Designing a nanobody against a bacterial antibiotic biosynthesis monooxygenase

A surface rich in alanine, proline and glycine offers a binder few large side chains to enclose and few charges to pair with. That is the problem at this site on a bacterial antibiotic biosynthesis monooxygenase, formed mostly by loops and neighbouring strands. All structures and binding changes here are computed by a model that predicts each variant's interface, and none is measured.

Target sequence: MHEGKVHVVALFVAAPGKENELAELLESLVEPTRREAGCIRYDLLRGLPGEAGDFAFVEEWENEATLDAHSRSAHLQAVIPKVVPLLGAPANVARYRQIR

Starting nanobody: QVQLQESGGGLVQPGGSLRLSCAASGFTISSYYLRWYRQAPGEEREFVAFINDDGSIINYADSVKGRFTISRDNGKNTLYLQMNSLKPEDTAVYFCVALLNPRDKSWGQGTQVTVSS

Predicted structure:
């Protein structure tokens, strides 16, 4: 059943000239996050030319509680202050339920 | 209605200065990242300057670095571009842009800057 699982799409755009530095920081989250309890999927994607975002995470979590724990995780909290200065706009983070 | 309106453009001699303003109405700029772009006739839009929401992060295109200064006054809901040591190559329509997130952008209508003897 799909009930209880939470999907996330997070979009990022880099400040001009900060694209590579942002990519490296976002990549550093992948392995630690995949090791978290309740993390089913945590994929970092690069936006194709002409698309709105430079990078995206596509995520899947067992439930809202495991996603909430991720938001408080030490590795995410350590990286956030380093990511914020590299952003060209506030990140867009949206949560979804799977329907099919 | 959400709007950005540039002002302060005009005709100026080489070596002169202009200060552009971008006034926002219908929303507050305090949560927005802001940019200036310019477009010369027949050219694509070119990035000029960037400032994040609290002004702690600022970037410039190489072509204007050291000559132009971006700033914001959240209390007056206005973005600025101080342009010094102007060159004929700076002739363009200048646009301000507000970014709430990677998908949502608001563009101004532009103000003409002409640098000519």
């Amino acid at each position: 059943m799909h009930e209880g699982k939470v999907h996330v799409v997070a979009l990022f755009v880099a400040a001009p000239g900060k694209e590579n530095e942002l990519a490296e920081l976002l990549e550093s989250l992948v392995e630690p996050t995949r090791r978290e309890a309740g993390c089913i999927r945590y994929d970092l994607l690069r936006g194709l030319p002409g698309e709105a975002g430079d990078f995206a995470f596509v995520e899947e979590w067992e439930n809202e509680a495991t996603l909430d724990a991720h938001s408080r995780s030490a590795h995410l909290q350590a990286v956030i202050p380093k990511v914020v200065p590299l952003l060209g706009a506030p990140a867009n983070v949206a949560r979804y339920r799977q329907i099919r | 209605q959400v709007q950005l309106q540039e002002s302060g453009g005009g005709l100026v001699q080489p070596g002169g200065s202009l200060r552009l303003s971008c006034a926002a109405s219908g929303f507050t700029i305090s949560s927005y990242y802001l940019r200036w772009y310019r477009q010369a006739p027949g050219e694509e839009r070119e990035f000029v300057a960037f400032i994040n929401d609290d002004g702690s992060i600022i970037n410039y295109a190489d072509s204007v670095k050291g000559r132009f200064t971006i700033s914001r006054d959240n209390g007056k809901n206005t973005l600025y571009l101080q342009m010094n040591s102007l060159k004929p190559e700076d002739t363009a329509v200048y646009f301000c842009v507000a970014l709430l997130n990677p998908r949502d952008k608001s563009w101004g209508q532009g103000t003409q800057v002409t640098v000519s003897s």

Residues are numbered sequentially along each chain, without an antibody numbering scheme. Each variant is made from the running best, initially the starting nanobody, and compared with it.

F50T replaces a CDR2 phenylalanine that lies against target Ala15, Pro16 and Gly88. The variant's predicted grip is looser than before, and it has no reliable placement on the target. Threonine is probably too small to span these loops as the ring does.

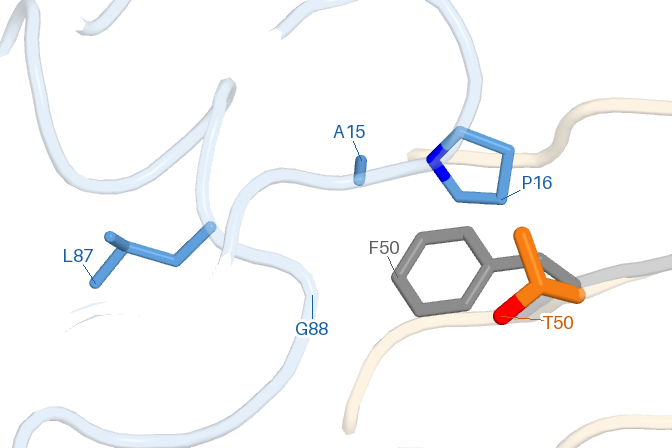
F50T overlaid on the earlier pose, with the old side chain gray, the new one orange, and target Ala15, Pro16, Leu87 and Gly88 blue. Only one of the repeated predictions is pictured each time, with dashes for its possible hydrogen bonds; only those that persist from model to model count as bonds in the text.

R35Y changes a CDR1 arginine that only grazes target Val13, Ala14, Pro16 and Gly88. The expected effect on affinity is detrimental. No dependable pose emerges, and such light contacts explain little, though a rigid ring may fit poorly where a flexible chain can adapt.

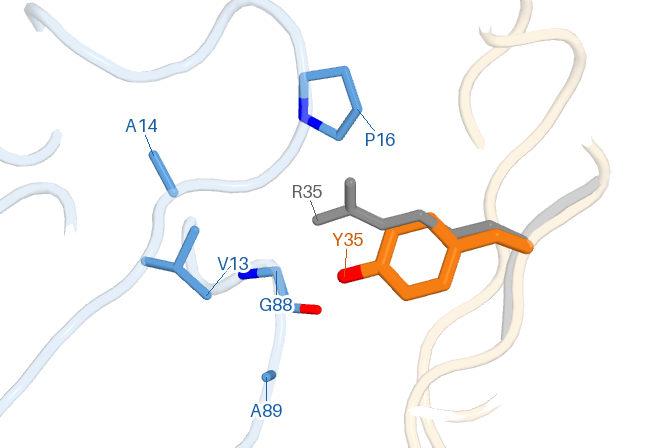
R35Y overlaid on the earlier pose, beside target Val13, Ala14, Pro16 and Gly88.

Y33F/I57R/N101E/D104N alters all three CDRs. Binder Tyr33 rests on target Leu87 through Pro90, Ile57 on target Pro85 and Asn101 on target Asn92, while Asp104 has no lasting contact. With these mutations, binding is predicted to improve, and the variant becomes the running best.

Phe33 keeps the same packing without the hydroxyl. Arg57 still meets target Pro85 and adds hydrogen bonds to the backbone of Pro85 and Leu87, while Glu101 hydrogen-bonds to target Asn92. The binder's unchanged Arg35 also gains a bond to the target backbone at Gly88. Arginine is a good donor to exposed carbonyls, so the new bonds plausibly help, but no single mutation can be credited.

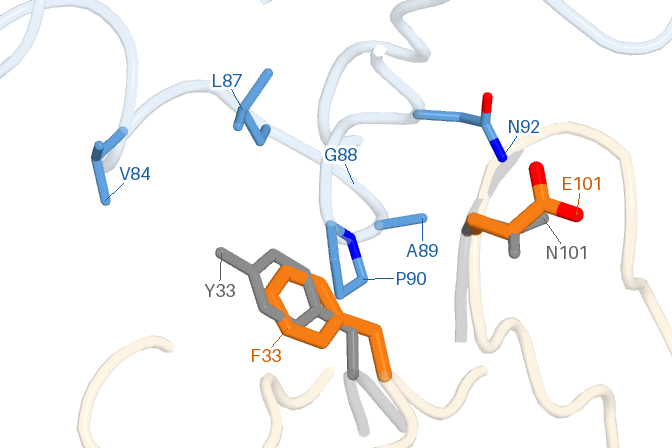
Y33F and N101E with target Leu87, Gly88, Ala89, Pro90 and Asn92.

R57V removes the CDR2 arginine that bonds to the backbone of target Pro85 and Leu87. Modelled binding worsens sharply, leaving no trustworthy pose. Valine's short side chain cannot donate hydrogen bonds, which suggests that the arginine's reach and polar tip matter.

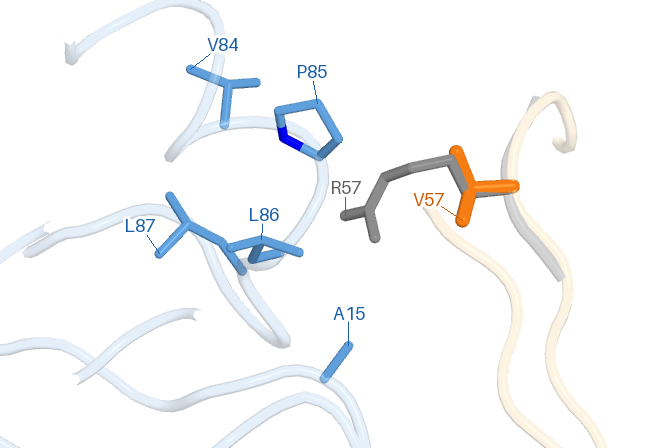
R57V overlaid on the earlier pose, near target Val84, Pro85, Leu86 and Leu87.

In S31I/F33N/N59M/L100F, the outgoing Ser31 and Leu100 brush target Pro90, Phe33 covers target Leu87 through Pro90, and Asn59 bonds to the backbone of target Pro16. The computed grip is far looser, and the binder's position is uncertain. Losing the aromatic packing or the backbone bond could be responsible, but the effects cannot be separated.

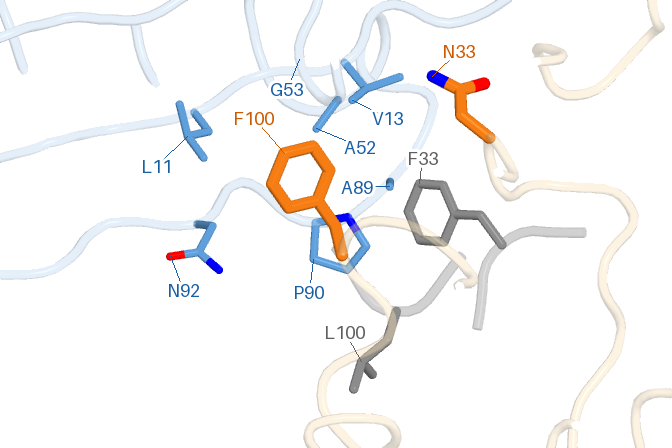
L100F and F33N with target residues including Val13, Ala89, Pro90 and Asn92.

F33Y/R57M/L99I/P102Y changes Phe33 and Arg57, which hold the target stretch from Pro85 to Pro90, along with Leu99, which meets target Ala89, and Pro102, which sits on target Leu11, Phe12 and Val13. The predicted effect on affinity is strongly detrimental, with no convincing pose. Methionine cannot reproduce the arginine's bonds, and losing proline may loosen CDR3, though neither cause is isolated.

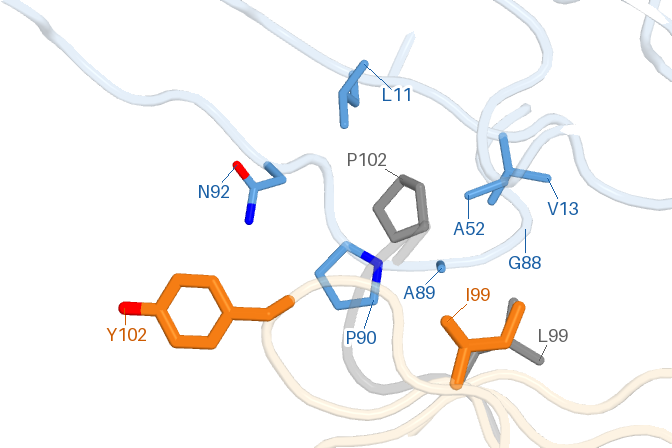
P102Y and L99I overlaid on the earlier pose, near target Leu11, Val13, Ala89 and Asn92.

N52S shortens a CDR2 residue that has no persistent contact with the target. If it is introduced into this running best, binding is expected to weaken greatly. The complex is no longer modelled with confidence, and the contacts do not explain why.

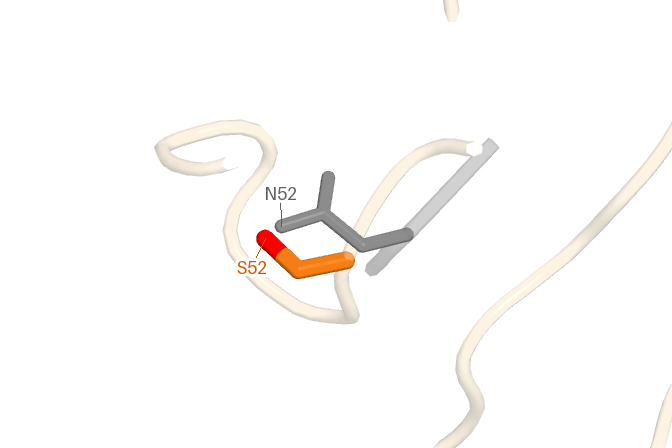
N52S, with no target residue close enough to draw.

R35F/F50M/L99Y/L100W replaces Arg35 and Phe50, which both contact target Pro16 and Gly88, as well as Leu99 against target Ala89 and Leu100 at the edge of target Pro90. Predicted binding worsens greatly, and no clear pose remains. The new aromatic groups may crowd the interface while the arginine's backbone bond and the Phe50 ring are lost.

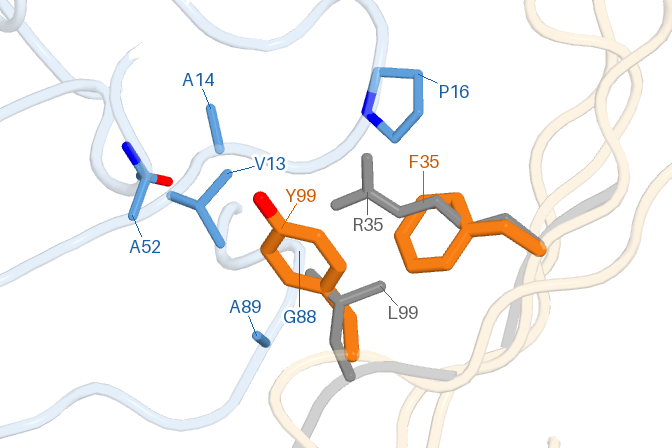
L99Y and R35F overlaid on the earlier pose, near target Val13, Pro16, Gly88 and Ala89.

L99I, now on its own, moves the branch point of the CDR3 side chain that touches target Ala89. The modelled grip is tighter than before, and the mutation is carried forward. Ile99 still touches Ala89, while binder Lys105 gains a hydrogen bond to the backbone of target Ala52 and binder Arg35 loses its bond to Gly88. Branching nearer the main chain may shift CDR3 favorably, so the benefit could be indirect.

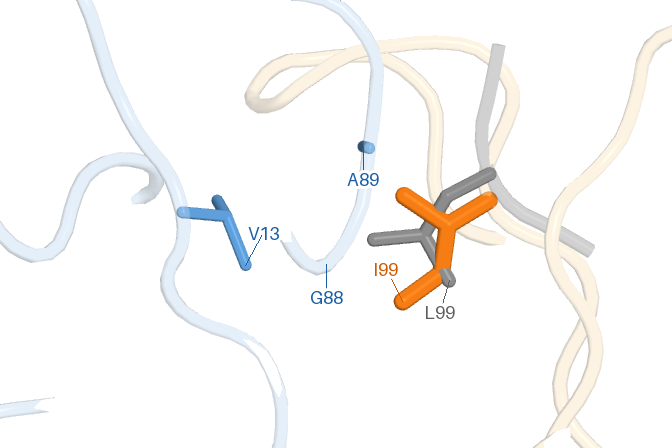
L99I with target Val13, Gly88 and Ala89.

L100R puts a charge in place of a CDR3 leucine that skims target Ala89 and Pro90. No real effect on affinity is expected, and the running best keeps leucine. Arg100 only brushes Pro90, so the position is probably too peripheral for this change to matter.

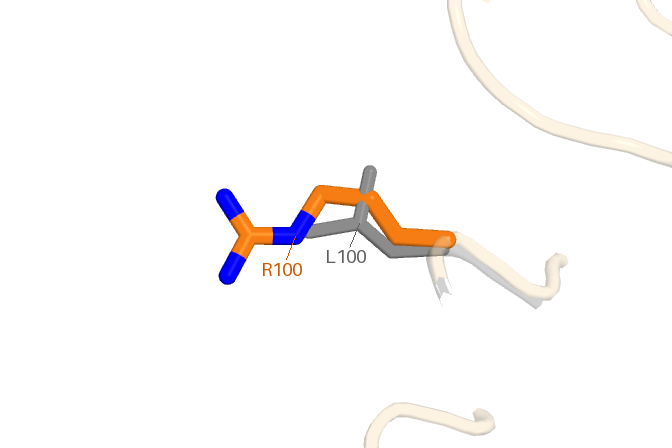
L100R, with no target residue near enough to show.

N52S returns, this time in the binder carrying Ile99, where Asn52 again has no stable target contact. With it, binding is predicted to improve, and the variant becomes the running best. Ser52 makes no steady contact either, and binder Ile99 stops packing against target Ala89, so the contacts do not account for the gain. The earlier, unfavorable N52S variant differs only at position 99, which suggests that a mutation's predicted effect can depend heavily on its background.

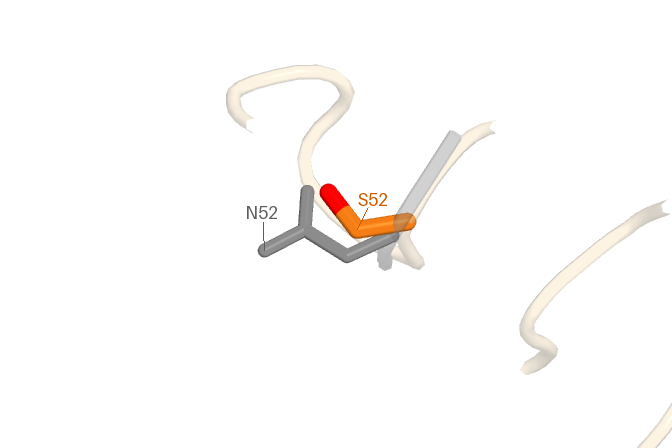
N52S, with no target residue within drawing range.

E101T replaces the CDR3 glutamate that hydrogen-bonds to target Asn92. Computed binding worsens severely, without a reliable pose. Threonine can form hydrogen bonds too, but it probably cannot reach this partner.

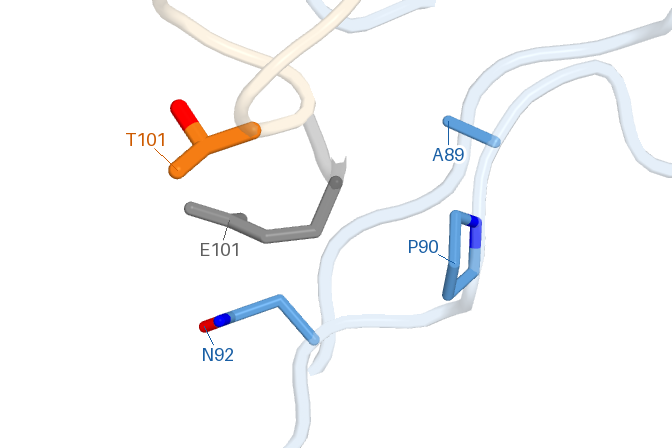
E101T with target Ala89, Pro90 and Asn92.

N59Y exchanges the CDR2 asparagine that bonds to the backbone of target Pro16. The predicted grip is about as tight as before, so Asn59 stays. Tyr59 lies against target Ala15 and Lys18, and this packing seems to make up for the lost bond.

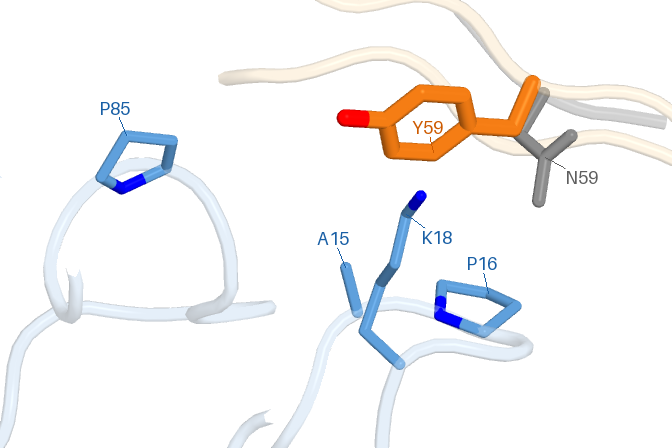
N59Y with target Ala15, Pro16, Lys18 and Pro85.

E101D keeps the charge of the glutamate bonded to target Asn92 but shortens it by a methylene. The modelled effect on affinity is detrimental. Asp101 touches Asn92 without hydrogen-bonding to it, which implies that the carboxylate needs the longer chain to be placed well.

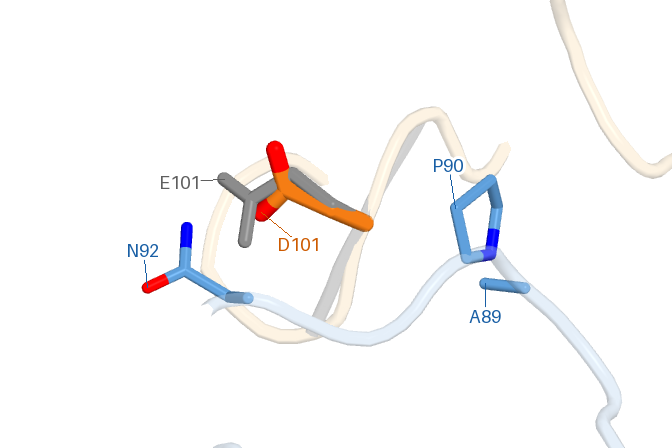
E101D with target Ala89, Pro90 and Asn92.

F33V/R35G/L100I/R103K changes Phe33, on target Gly88 through Pro90, and Arg35, which now bonds to the backbone of target Ala14 and leans on Pro16. It also changes Leu100, grazing target Ala89 and Pro90, and Arg103, on target Leu11. With this set, binding is expected to weaken greatly, and the binder cannot be placed with confidence. Trimming the large CDR1 side chains is a plausible cause, although the milder CDR3 swaps may contribute.

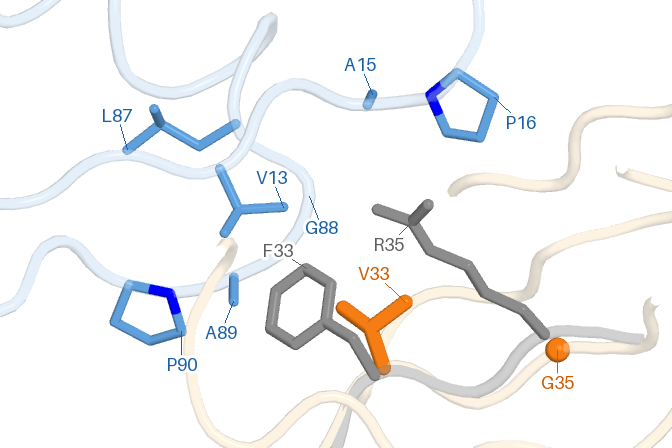
F33V and R35G overlaid on the earlier pose, near target Pro16, Gly88, Ala89 and Pro90.

E101K reverses the charge of the residue bonded to target Asn92. Predicted binding worsens steeply, and the pose is unresolved. Lysine has length but cannot accept a hydrogen bond when charged, so together with the threonine and aspartate results this points to a preference for a long acceptor.

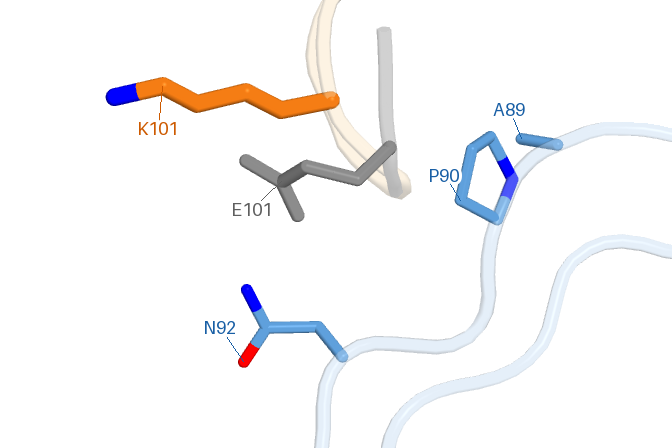
E101K with target Ala89, Pro90 and Asn92.

R35W puts an indole in place of the arginine that bonds to target Ala14 and rests on Pro16. The computed grip is much looser, with no credible pose. As with tyrosine here, a bulky ring probably cannot follow the arginine's path to the target backbone.

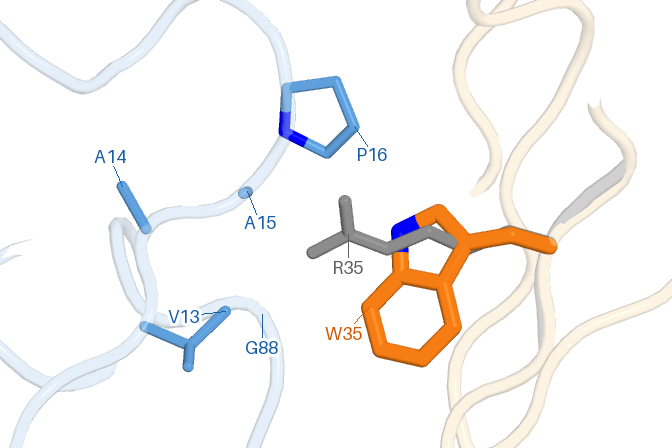
R35W overlaid on the earlier pose, near target Val13, Ala14, Pro16 and Gly88.

The best design overall is Y33F/N52S/I57R/L99I/N101E/D104N. It is predicted to bind far better than the starting nanobody, and its interface is modelled with moderate confidence.

Final sequence: QVQLQESGGGLVQPGGSLRLSCAASGFTISSYFLRWYRQAPGEEREFVAFISDDGSRINYADSVKGRFTISRDNGKNTLYLQMNSLKPEDTAVYFCVAILEPRNKSWGQGTQVTVSS

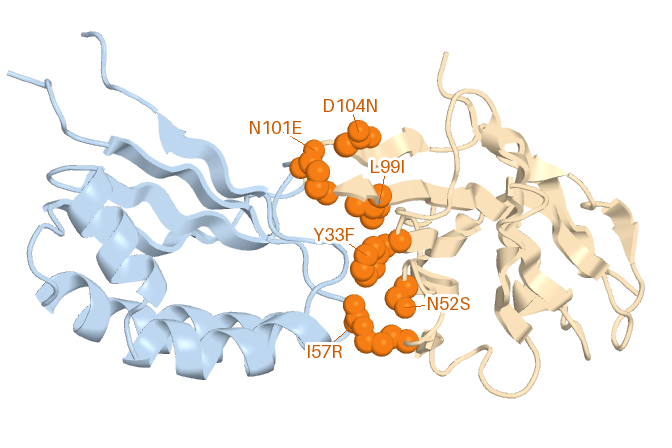
The whole final complex, with the target pale blue, the binder pale orange and side chains that differ from the start as orange spheres.

The predictions favor a binder that lays rings on this target's small residues and reaches its backbone with polar side chains. Binder Phe33 covers target Gly88 through Pro90, Phe47 and Phe50 meet target Pro16, and Pro102 lies along target Leu11 through Val13, with Arg103 also on Leu11. Of these, only Phe50 is tested alone. Binder Arg35 bonds to the target backbone at Ala14, Arg57 at Pro85 and Leu87, Asn59 at Pro16 and Lys105 at Ala52, while binder Glu101 engages target Asn92.

The clearest predicted preferences in the binder are arginine at 35 and 57, phenylalanine over threonine at 50, and glutamate at 101. Isoleucine is favored at 99, and serine at 52 helps only alongside it. Position 59 tolerates tyrosine and position 100 tolerates arginine. The predictions argue against aromatic residues at 35, a short hydrophobic residue at 57, and a shorter or positively charged side chain at 101.